Side-chain replacements in a minibinder against glycine cleavage system protein H

The target is glycine cleavage system protein H from the TACK group.

Target sequence: MRDINIDGYVIPKNLLYSENHVWAKARGDVLVLGVTDFLQKMLGTIISVNFPGNDSPIRRGNPLVWLESLKAVVAILSPINCELMEVNERLREKPCIVNIEPYDEGWIAIVKALNQNDLKVFKSAEEYARAILALSRYEQYQVS

Starting binder sequence: NERDEIKEKFEVLLKIAERLLKEHSKDPEFRKMAKRMLKKAKKRFDNGDFTEDDIFLLFLIIMQLAKA

Folding the sequences together gives this model.
Amino acid sequence: MRDINIDGYVIPKNLLYSENHVWAKARGDVLVLGVTDFLQKMLGTIISVNFPGNDSPIRRGNPLVWLESLKAVVAILSPINCELMEVNERLREKPCIVNIEPYDEGWIAIVKALNQNDLKVFKSAEEYARAILALSRYEQYQVS
Amino acid sequence: NERDEIKEKFEVLLKIAERLLKEHSKDPEFRKMAKRMLKKAKKRFDNGDFTEDDIFLLFLIIMQLAKA
Repeated sequence: MRDINIDGYVIPKNLLYSENHVWAKARGDVLVLGVTDFLQKMLGTIISVNFPGNDSPIRRGNPLVWLESLKAVVAILSPINCELMEVNERLREKPCIVNIEPYDEGWIAIVKALNQNDLKVFKSAEEYARAILALSRYEQYQVS
Repeated sequence: NERDEIKEKFEVLLKIAERLLKEHSKDPEFRKMAKRMLKKAKKRFDNGDFTEDDIFLLFLIIMQLAKA
């Protein structure tokens, strides 16, 4: 499988994507989650990672993690209702791994889907690429 | 000019985000982190240290605040 490259943003074809710029690698009902190359580039250098510390099921739309860069603080929202199995503890000491290897060592969390039907919310790499392209065209069109 | 248009967009979005924060955040941790985001955004705005990419980031937090 090949990666999609849109304006320098890499989108691996073997992953699933949310509209909130979260990638997922699924094996059954267990998913590895991280942030896309697009989002980490928009944030710039990540200087801090804050895991909220919830042990109860995480509802769709609730924060999995807060990422802080020099420019911004953003929540990475869970794309599905899930149980948190693991967080990437390396990010506490080396948050820039998110920038360097967003699709590999920069993974954020491992979760277990509470309902397999929730996996339908994810988009393909091609669908995500079209969404990113639309955002890029909107910015260029709006800046005269 | 182009810079003035970006500045105006940034200012409008910042005001929207501040209003949403006052009206809707019930989760103390979410509110704390959103305040931290808005403080950084305001500092960048005041210093003139912002770009079009910051419009995207501010829009992203607005969507998150509207959900909270």

All structures and effects on binding described here are computed predictions, not laboratory measurements.

The first mutant makes R36Y and D53W in the starting binder, its parent. Binder Arg36, on helix 2, forms a salt bridge with target Glu68, and Asp53, on helix 3, rests against target Met42. The mutant scores far below the parent and has no reliable placement on the target. Lost charge or added aromatic bulk could be responsible, at either site.

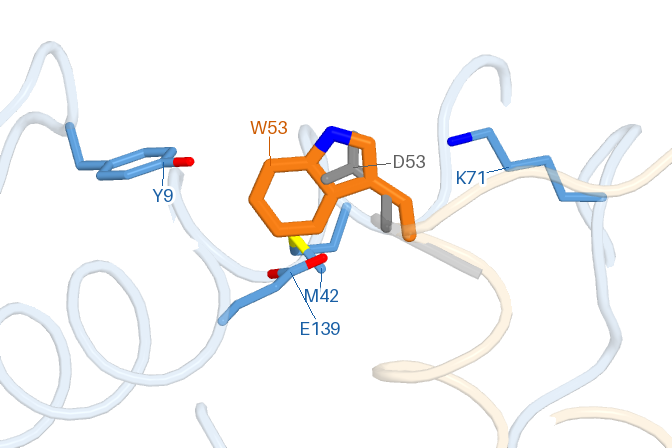
D53W near target Tyr9, Met42, Lys71 and Glu139, with the old side chain gray, the new one orange and target residues blue. Dashes in these pictures mark polar contacts in a single prediction; the text counts only contacts that most of the models share.

Next come F30I, L57Y and K67I. Binder Phe30 touches target Pro63 and Trp66, Leu57 sits among target Met42, Leu43, Lys71 and Ala72, and Lys67 has no lasting partner. Computed binding goes down sharply, leaving no trustworthy complex to inspect. Tyrosine may be too large for the space around Leu57, though that replacement is not tested alone.

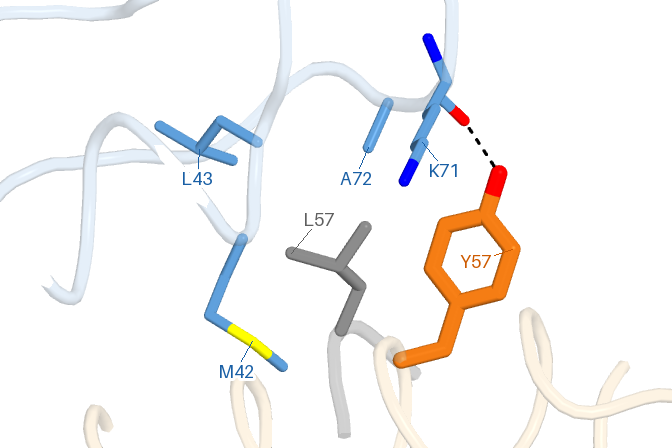
L57Y among target Met42, Leu43, Lys71 and Ala72.

E2L and Q64M alter opposite ends of the binder chain. Glu2 lies against target Val143, while Gln64 touches target Ala75 and hydrogen-bonds to its backbone. This mutant ranks far lower than the parent, and its position on the target is uncertain. Methionine cannot reproduce the amide's hydrogen bond, which is one plausible cost.

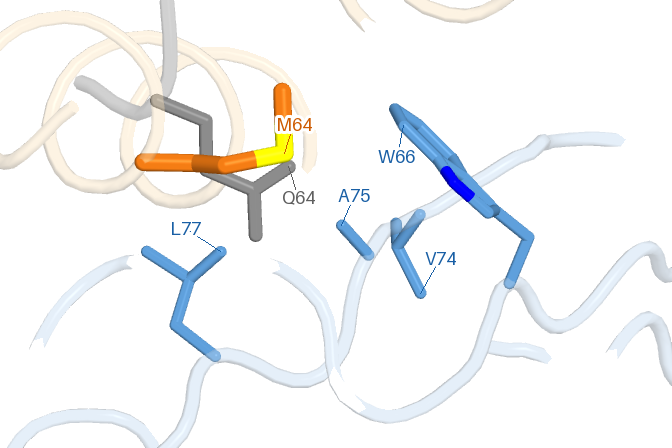
Q64M beside target Trp66, Val74, Ala75 and Leu77.

I55V shortens a residue on binder helix 3 that has no consistent contact with the target. The mutant scores above the parent and takes its place. Val55 also stays clear of the target, but binder Ile61 gains contact with target Trp66 and binder Glu52 loses target Val143. These shifts do not clearly explain the gain; the helices may settle together a little differently.

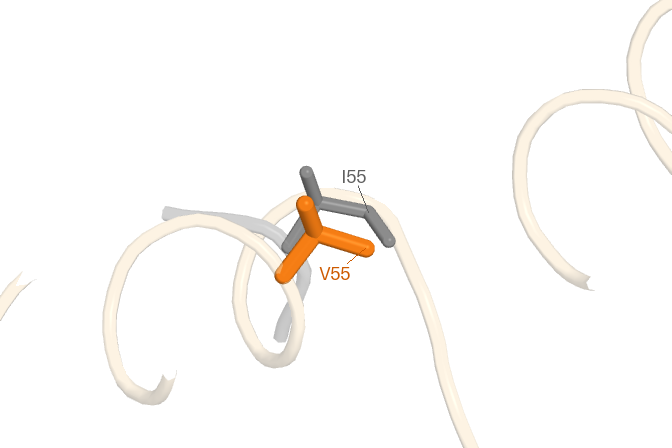
I55V, with no target residue near enough to draw.

On this new parent, A34G, M37I and D53N are made together. Binder Ala34 grazes target Trp66, Met37 covers target Ala72 and Val73, and Asp53 now has a salt bridge to target Lys71 alongside its Met42 contact. The combination is computed to be very unfavorable, with no dependable binding geometry. Asparagine gives up the charge for that bridge, and glycine may loosen helix 2.

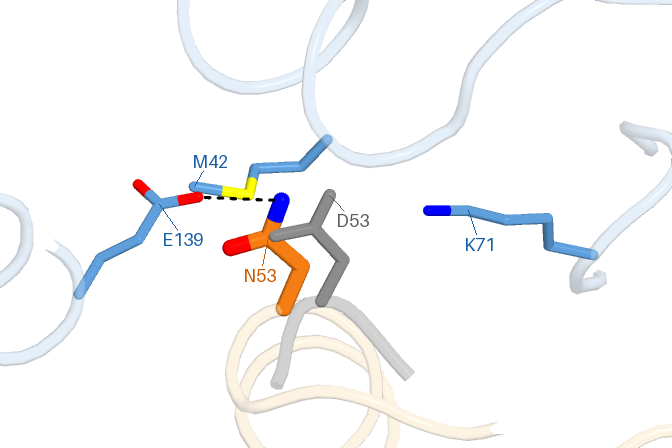
D53N near target Met42, Lys71 and Glu139.

F30L, K40I and R44M all fall on binder helix 2. Phe30 touches target Trp66, and Arg44 touches target Lys71. Lys40 lies along target Lys71, Ala72 and Val73, pairs with Glu68 and hydrogen-bonds to the Ser69 backbone. Computed binding drops steeply, and no clear complex emerges. Isoleucine can make neither of Lys40's polar links, a likely cost that cannot be separated from the other replacements.

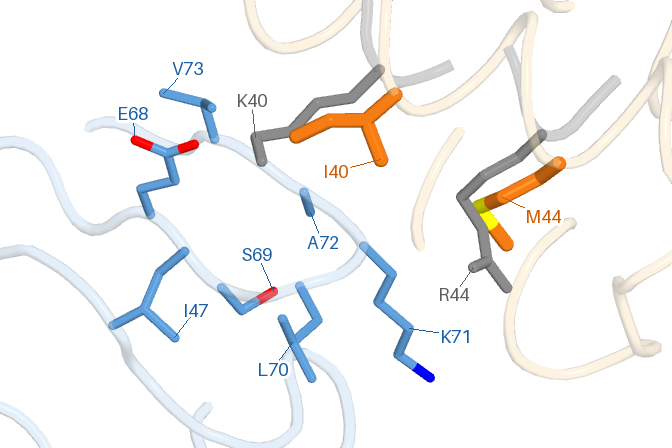
K40I and R44M facing target Ile47 and the stretch from Glu68 to Val73.

E2V, K9V and Q64L make three polar binder residues hydrophobic. Glu2 contacts target Val143, Lys9 brushes target Gln142, and Gln64 bonds to the backbone of target Ala75. The result ranks far below the parent and cannot be placed with confidence. Loss of the Gln64 hydrogen bond is again a suspect, as is valine's modest tendency to form helices.

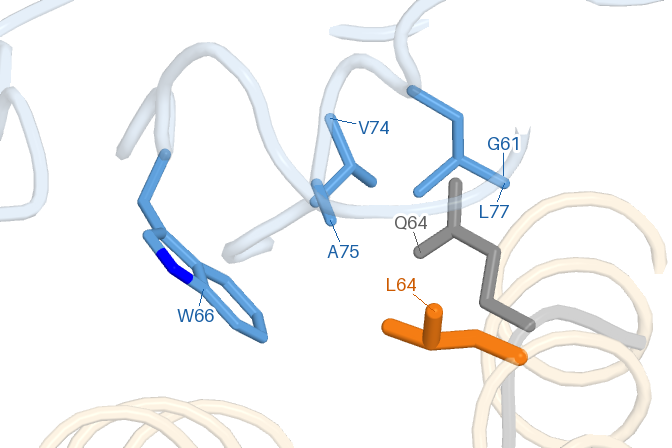
Q64L near target Trp66, Val74, Ala75 and Leu77.

D54E and L57Y sit about a turn apart on binder helix 3. Asp54 only just reaches target Lys71, whereas Leu57 nestles between target Met42, Leu43, Lys71 and Ala72. This pair scores far below the parent, without a credible bound arrangement. Both mutants carrying Tyr57 fare badly, which suggests crowding, although each includes other replacements.

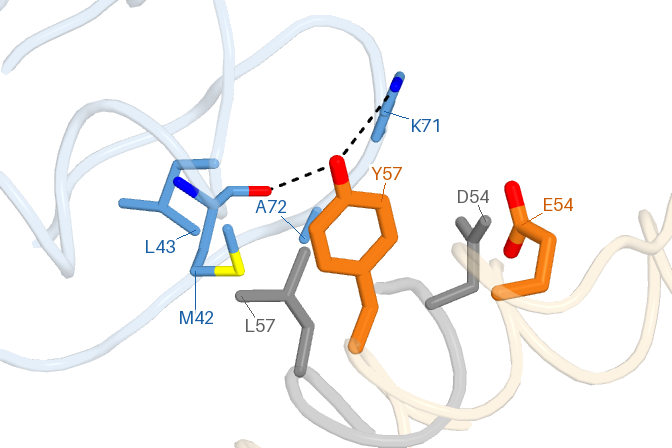
L57Y and D54E beside target Met42, Leu43, Lys71 and Ala72.

R44K exchanges one positive side chain for another where binder Arg44 leans on target Lys71. Computed binding goes down by a large margin, and the binder's placement becomes uncertain. Since this replacement stands alone, charge is evidently not enough here. Arginine's flat, charge-spreading tip may tolerate a neighboring lysine better than a compact ammonium group does.

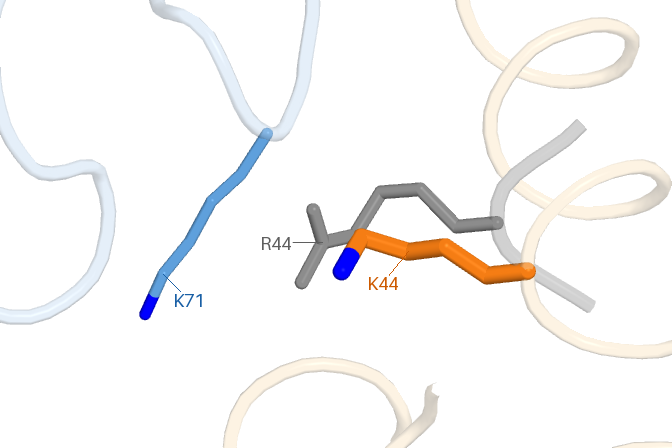
R44K next to target Lys71.

R36K and M37S change neighbors on binder helix 2, where Arg36 pairs with target Glu68 and Met37 lies over target Ala72 and Val73. The mutant ranks far higher and becomes the parent. Lys36 keeps the salt bridge and lies against target Glu68 and Val73, while Ser37 hydrogen-bonds to the Val73 backbone. Binder Met33 gains target Asn50, and binder Ile61 shifts from target Trp66 to Val74. A small hydroxyl side chain probably suits this strand's accessible backbone, but either replacement could drive the gain.

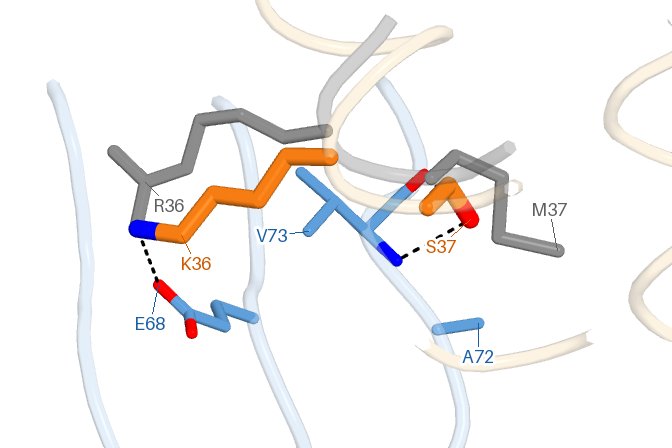
M37S and R36K against target Glu68, Ala72 and Val73.

D53L puts a hydrocarbon in place of the binder aspartate that touches target Met42 and pairs with Lys71. It is computed to be strongly unfavorable. Leu53 makes only glancing contact with target Tyr9, Lys41 and Met42. New contacts appear at target Glu139 and Gln142, but others are lost at Asn50, Val73 and Val74. The missing salt bridge probably helps to seat the whole binder.

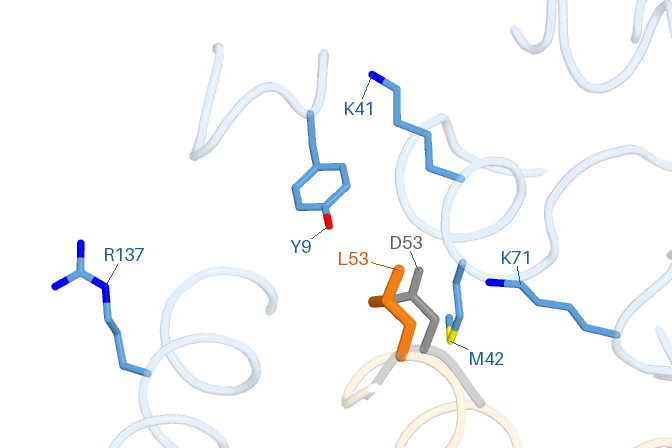
D53L near target Tyr9, Lys41, Met42 and Lys71.

M33Q and Q64M trade residue types between two binder helices. Met33 touches target Asn50, Trp66 and Val73, while Gln64 touches target Leu77 and bonds to the Ala75 backbone. The mutant scores below the parent. Gln33 keeps Trp66 and Val73 but loses Asn50, which bonds to binder Glu29 instead. Met64 rests on target Val74 and Ala75 without the hydrogen bond, suggesting that nonpolar contact is an incomplete substitute.

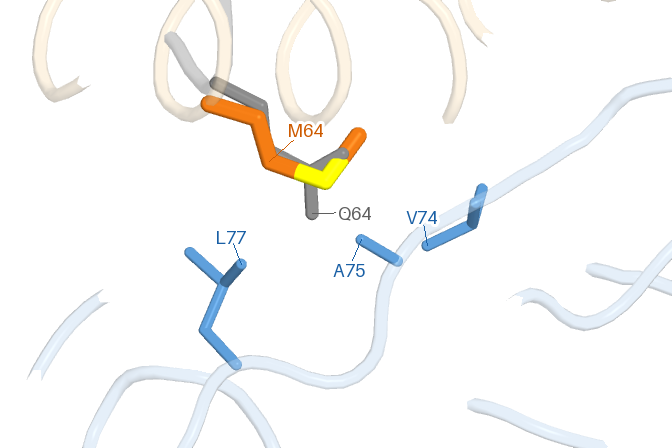
Q64M beside target Val74, Ala75 and Leu77.

D46K reverses a charge on binder helix 2, at a position with no regular target partner. Computed binding is essentially unchanged, and the parent is kept. Lys46 finds no partner either, although binder Phe30 picks up target Ala75. The site is probably too remote from the target for its charge to matter much.

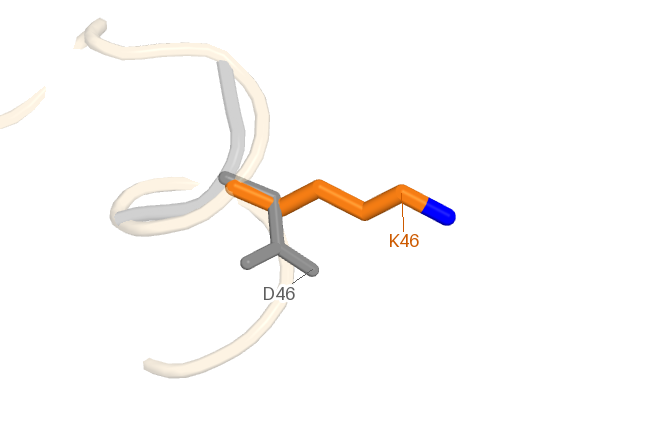
D46K, with no target residue within drawing range.

K9Q and E52K replace binder residues on helices 1 and 3, neither of which steadily touches the target in this parent. The mutant ranks about level and is not carried forward. Gln9 now meets target Gln142, and Lys52 meets target Val143. Such contacts near the end of the target chain seem to add little.

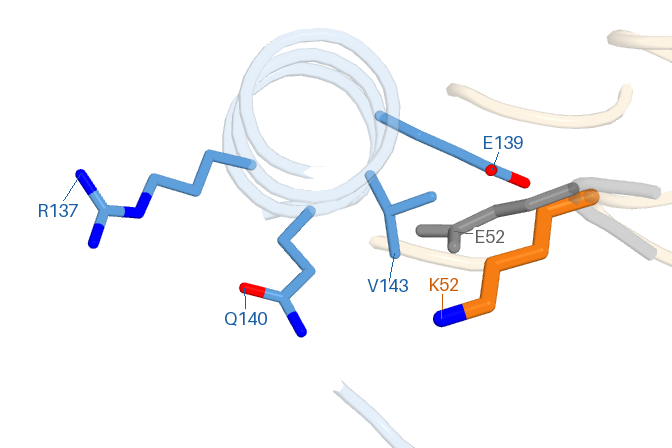
E52K near target Arg137, Glu139, Gln140 and Val143.

Another mutant combines S37G, K40F and E52Q. Binder Ser37 bonds to the backbone of target Val73, Lys40 links to target Glu68 and Ser69, and Glu52 is unengaged. Computed binding goes far down. Phe40 touches the same surface as the lysine but makes neither polar link, Gly37 hardly reaches Val73, and Gln52 skims target Glu139 and Val143. Losing the hydrogen bonds and salt bridge is the likely reason.

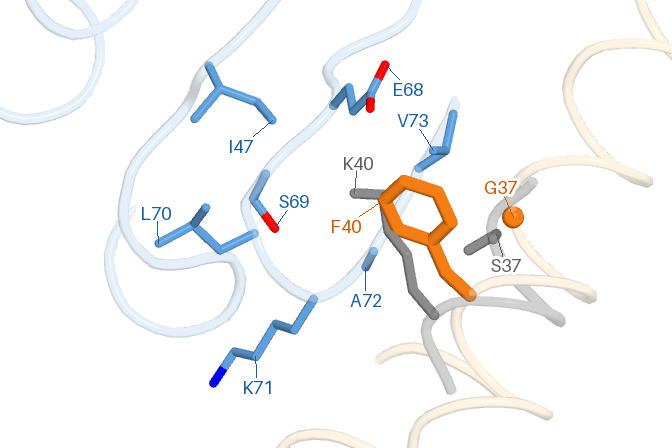
K40F and S37G opposite target Ile47 and Glu68 through Val73.

M33V and D53Y act on binder Met33, which spans target Asn50, Trp66 and Val73, and on Asp53, the partner of target Met42 and Lys71. Together they score far below the parent. Val33 no longer reaches Asn50, and Tyr53 keeps Met42 but trades the salt bridge for a hydrogen bond to target Tyr9. Binder Lys36, Ser37 and Lys40 also lose some packing. The result fits a need for negative charge at position 53, though the shorter Val33 may contribute.

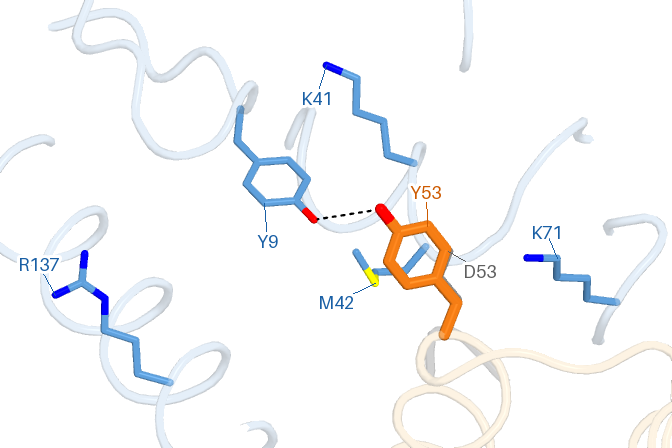
D53Y near target Tyr9, Lys41, Met42 and Lys71.

M33Y, L60M and I61N involve the same Met33 contacts, plus binder Leu60 and Ile61, which both touch target Val74. The combination is computed to be favorable and becomes the parent. Tyr33 retains target Asn50, Trp66 and Val73, Met60 adds target Leu39 to Val74, and Asn61 hydrogen-bonds to the backbone of target Val73. The extra backbone bond and methionine's longer reach may both help, but no replacement is isolated.

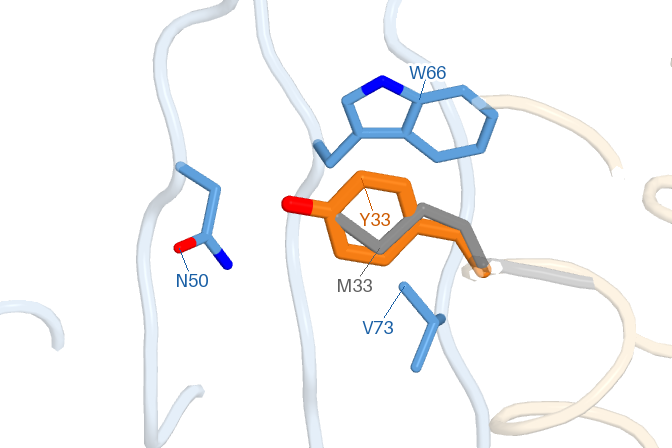
M33Y against target Asn50, Trp66 and Val73.

N1S and F30I change binder Asn1, which has no stable target contact, and Phe30, which lies against target Pro63 and Trp66. The mutant scores about the same as the parent, which is retained. Ile30 keeps only Trp66, and binder Gln64 loses target Leu77. An aromatic ring therefore seems unnecessary at position 30 in this parent.

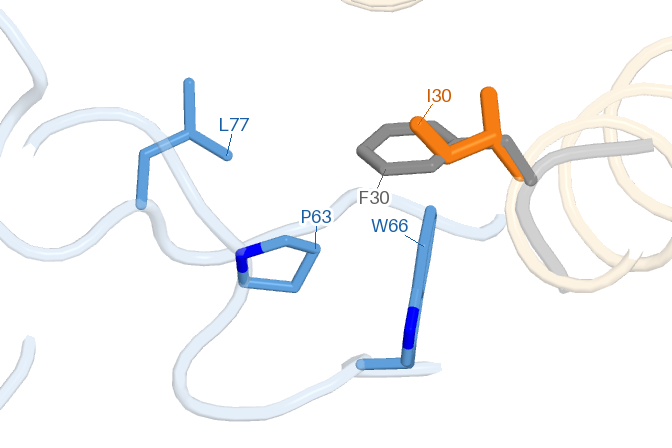
F30I near target Pro63, Trp66 and Leu77.

The best design overall carries I55V, R36K, M37S, M33Y, L60M and I61N. It ranks far higher than the starting binder, and its interface is predicted with confidence.

Final binder sequence: NERDEIKEKFEVLLKIAERLLKEHSKDPEFRKYAKKSLKKAKKRFDNGDFTEDDVFLLFMNIMQLAKA

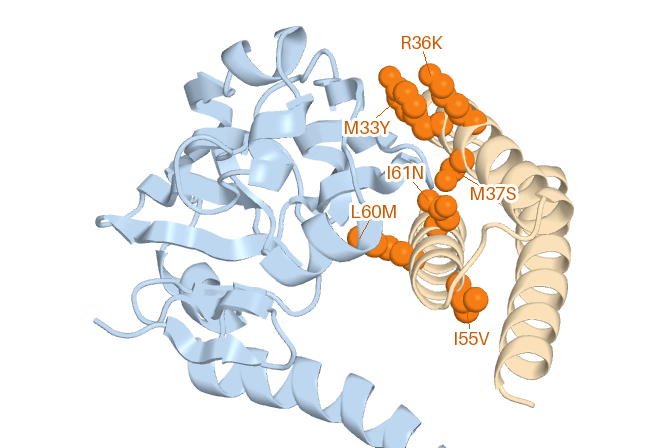
The final complex, with the target pale blue, the binder pale orange and side chains that differ from the start as orange spheres.

The predictions favor a binder whose helices 2 and 3 offer polar side chains to the target's backbone: Ser37 and Asn61 to target Val73, Gln64 to target Ala75, and Lys40 to target Ser69. They also favor matched charges, with binder Lys36 and Lys40 at target Glu68 and binder Asp53 at target Lys71. Position 44 prefers arginine to lysine.

Around these links, the favored binder has a long or aromatic side chain at 33 spanning target Asn50, Trp66 and Val73, and a hydrophobic one at 30 against Trp66. Binder Phe56, Leu57 and Met60 cover the nonpolar patch of target Phe38, Leu39, Met42, Leu43 and Val74.

The clearest replacements to avoid are D53L and R44K, each computed to be very unfavorable alone. Combined replacements also argue, less directly, against other uncharged residues at 53, tyrosine at 57, and hydrophobic residues at 40 or 64.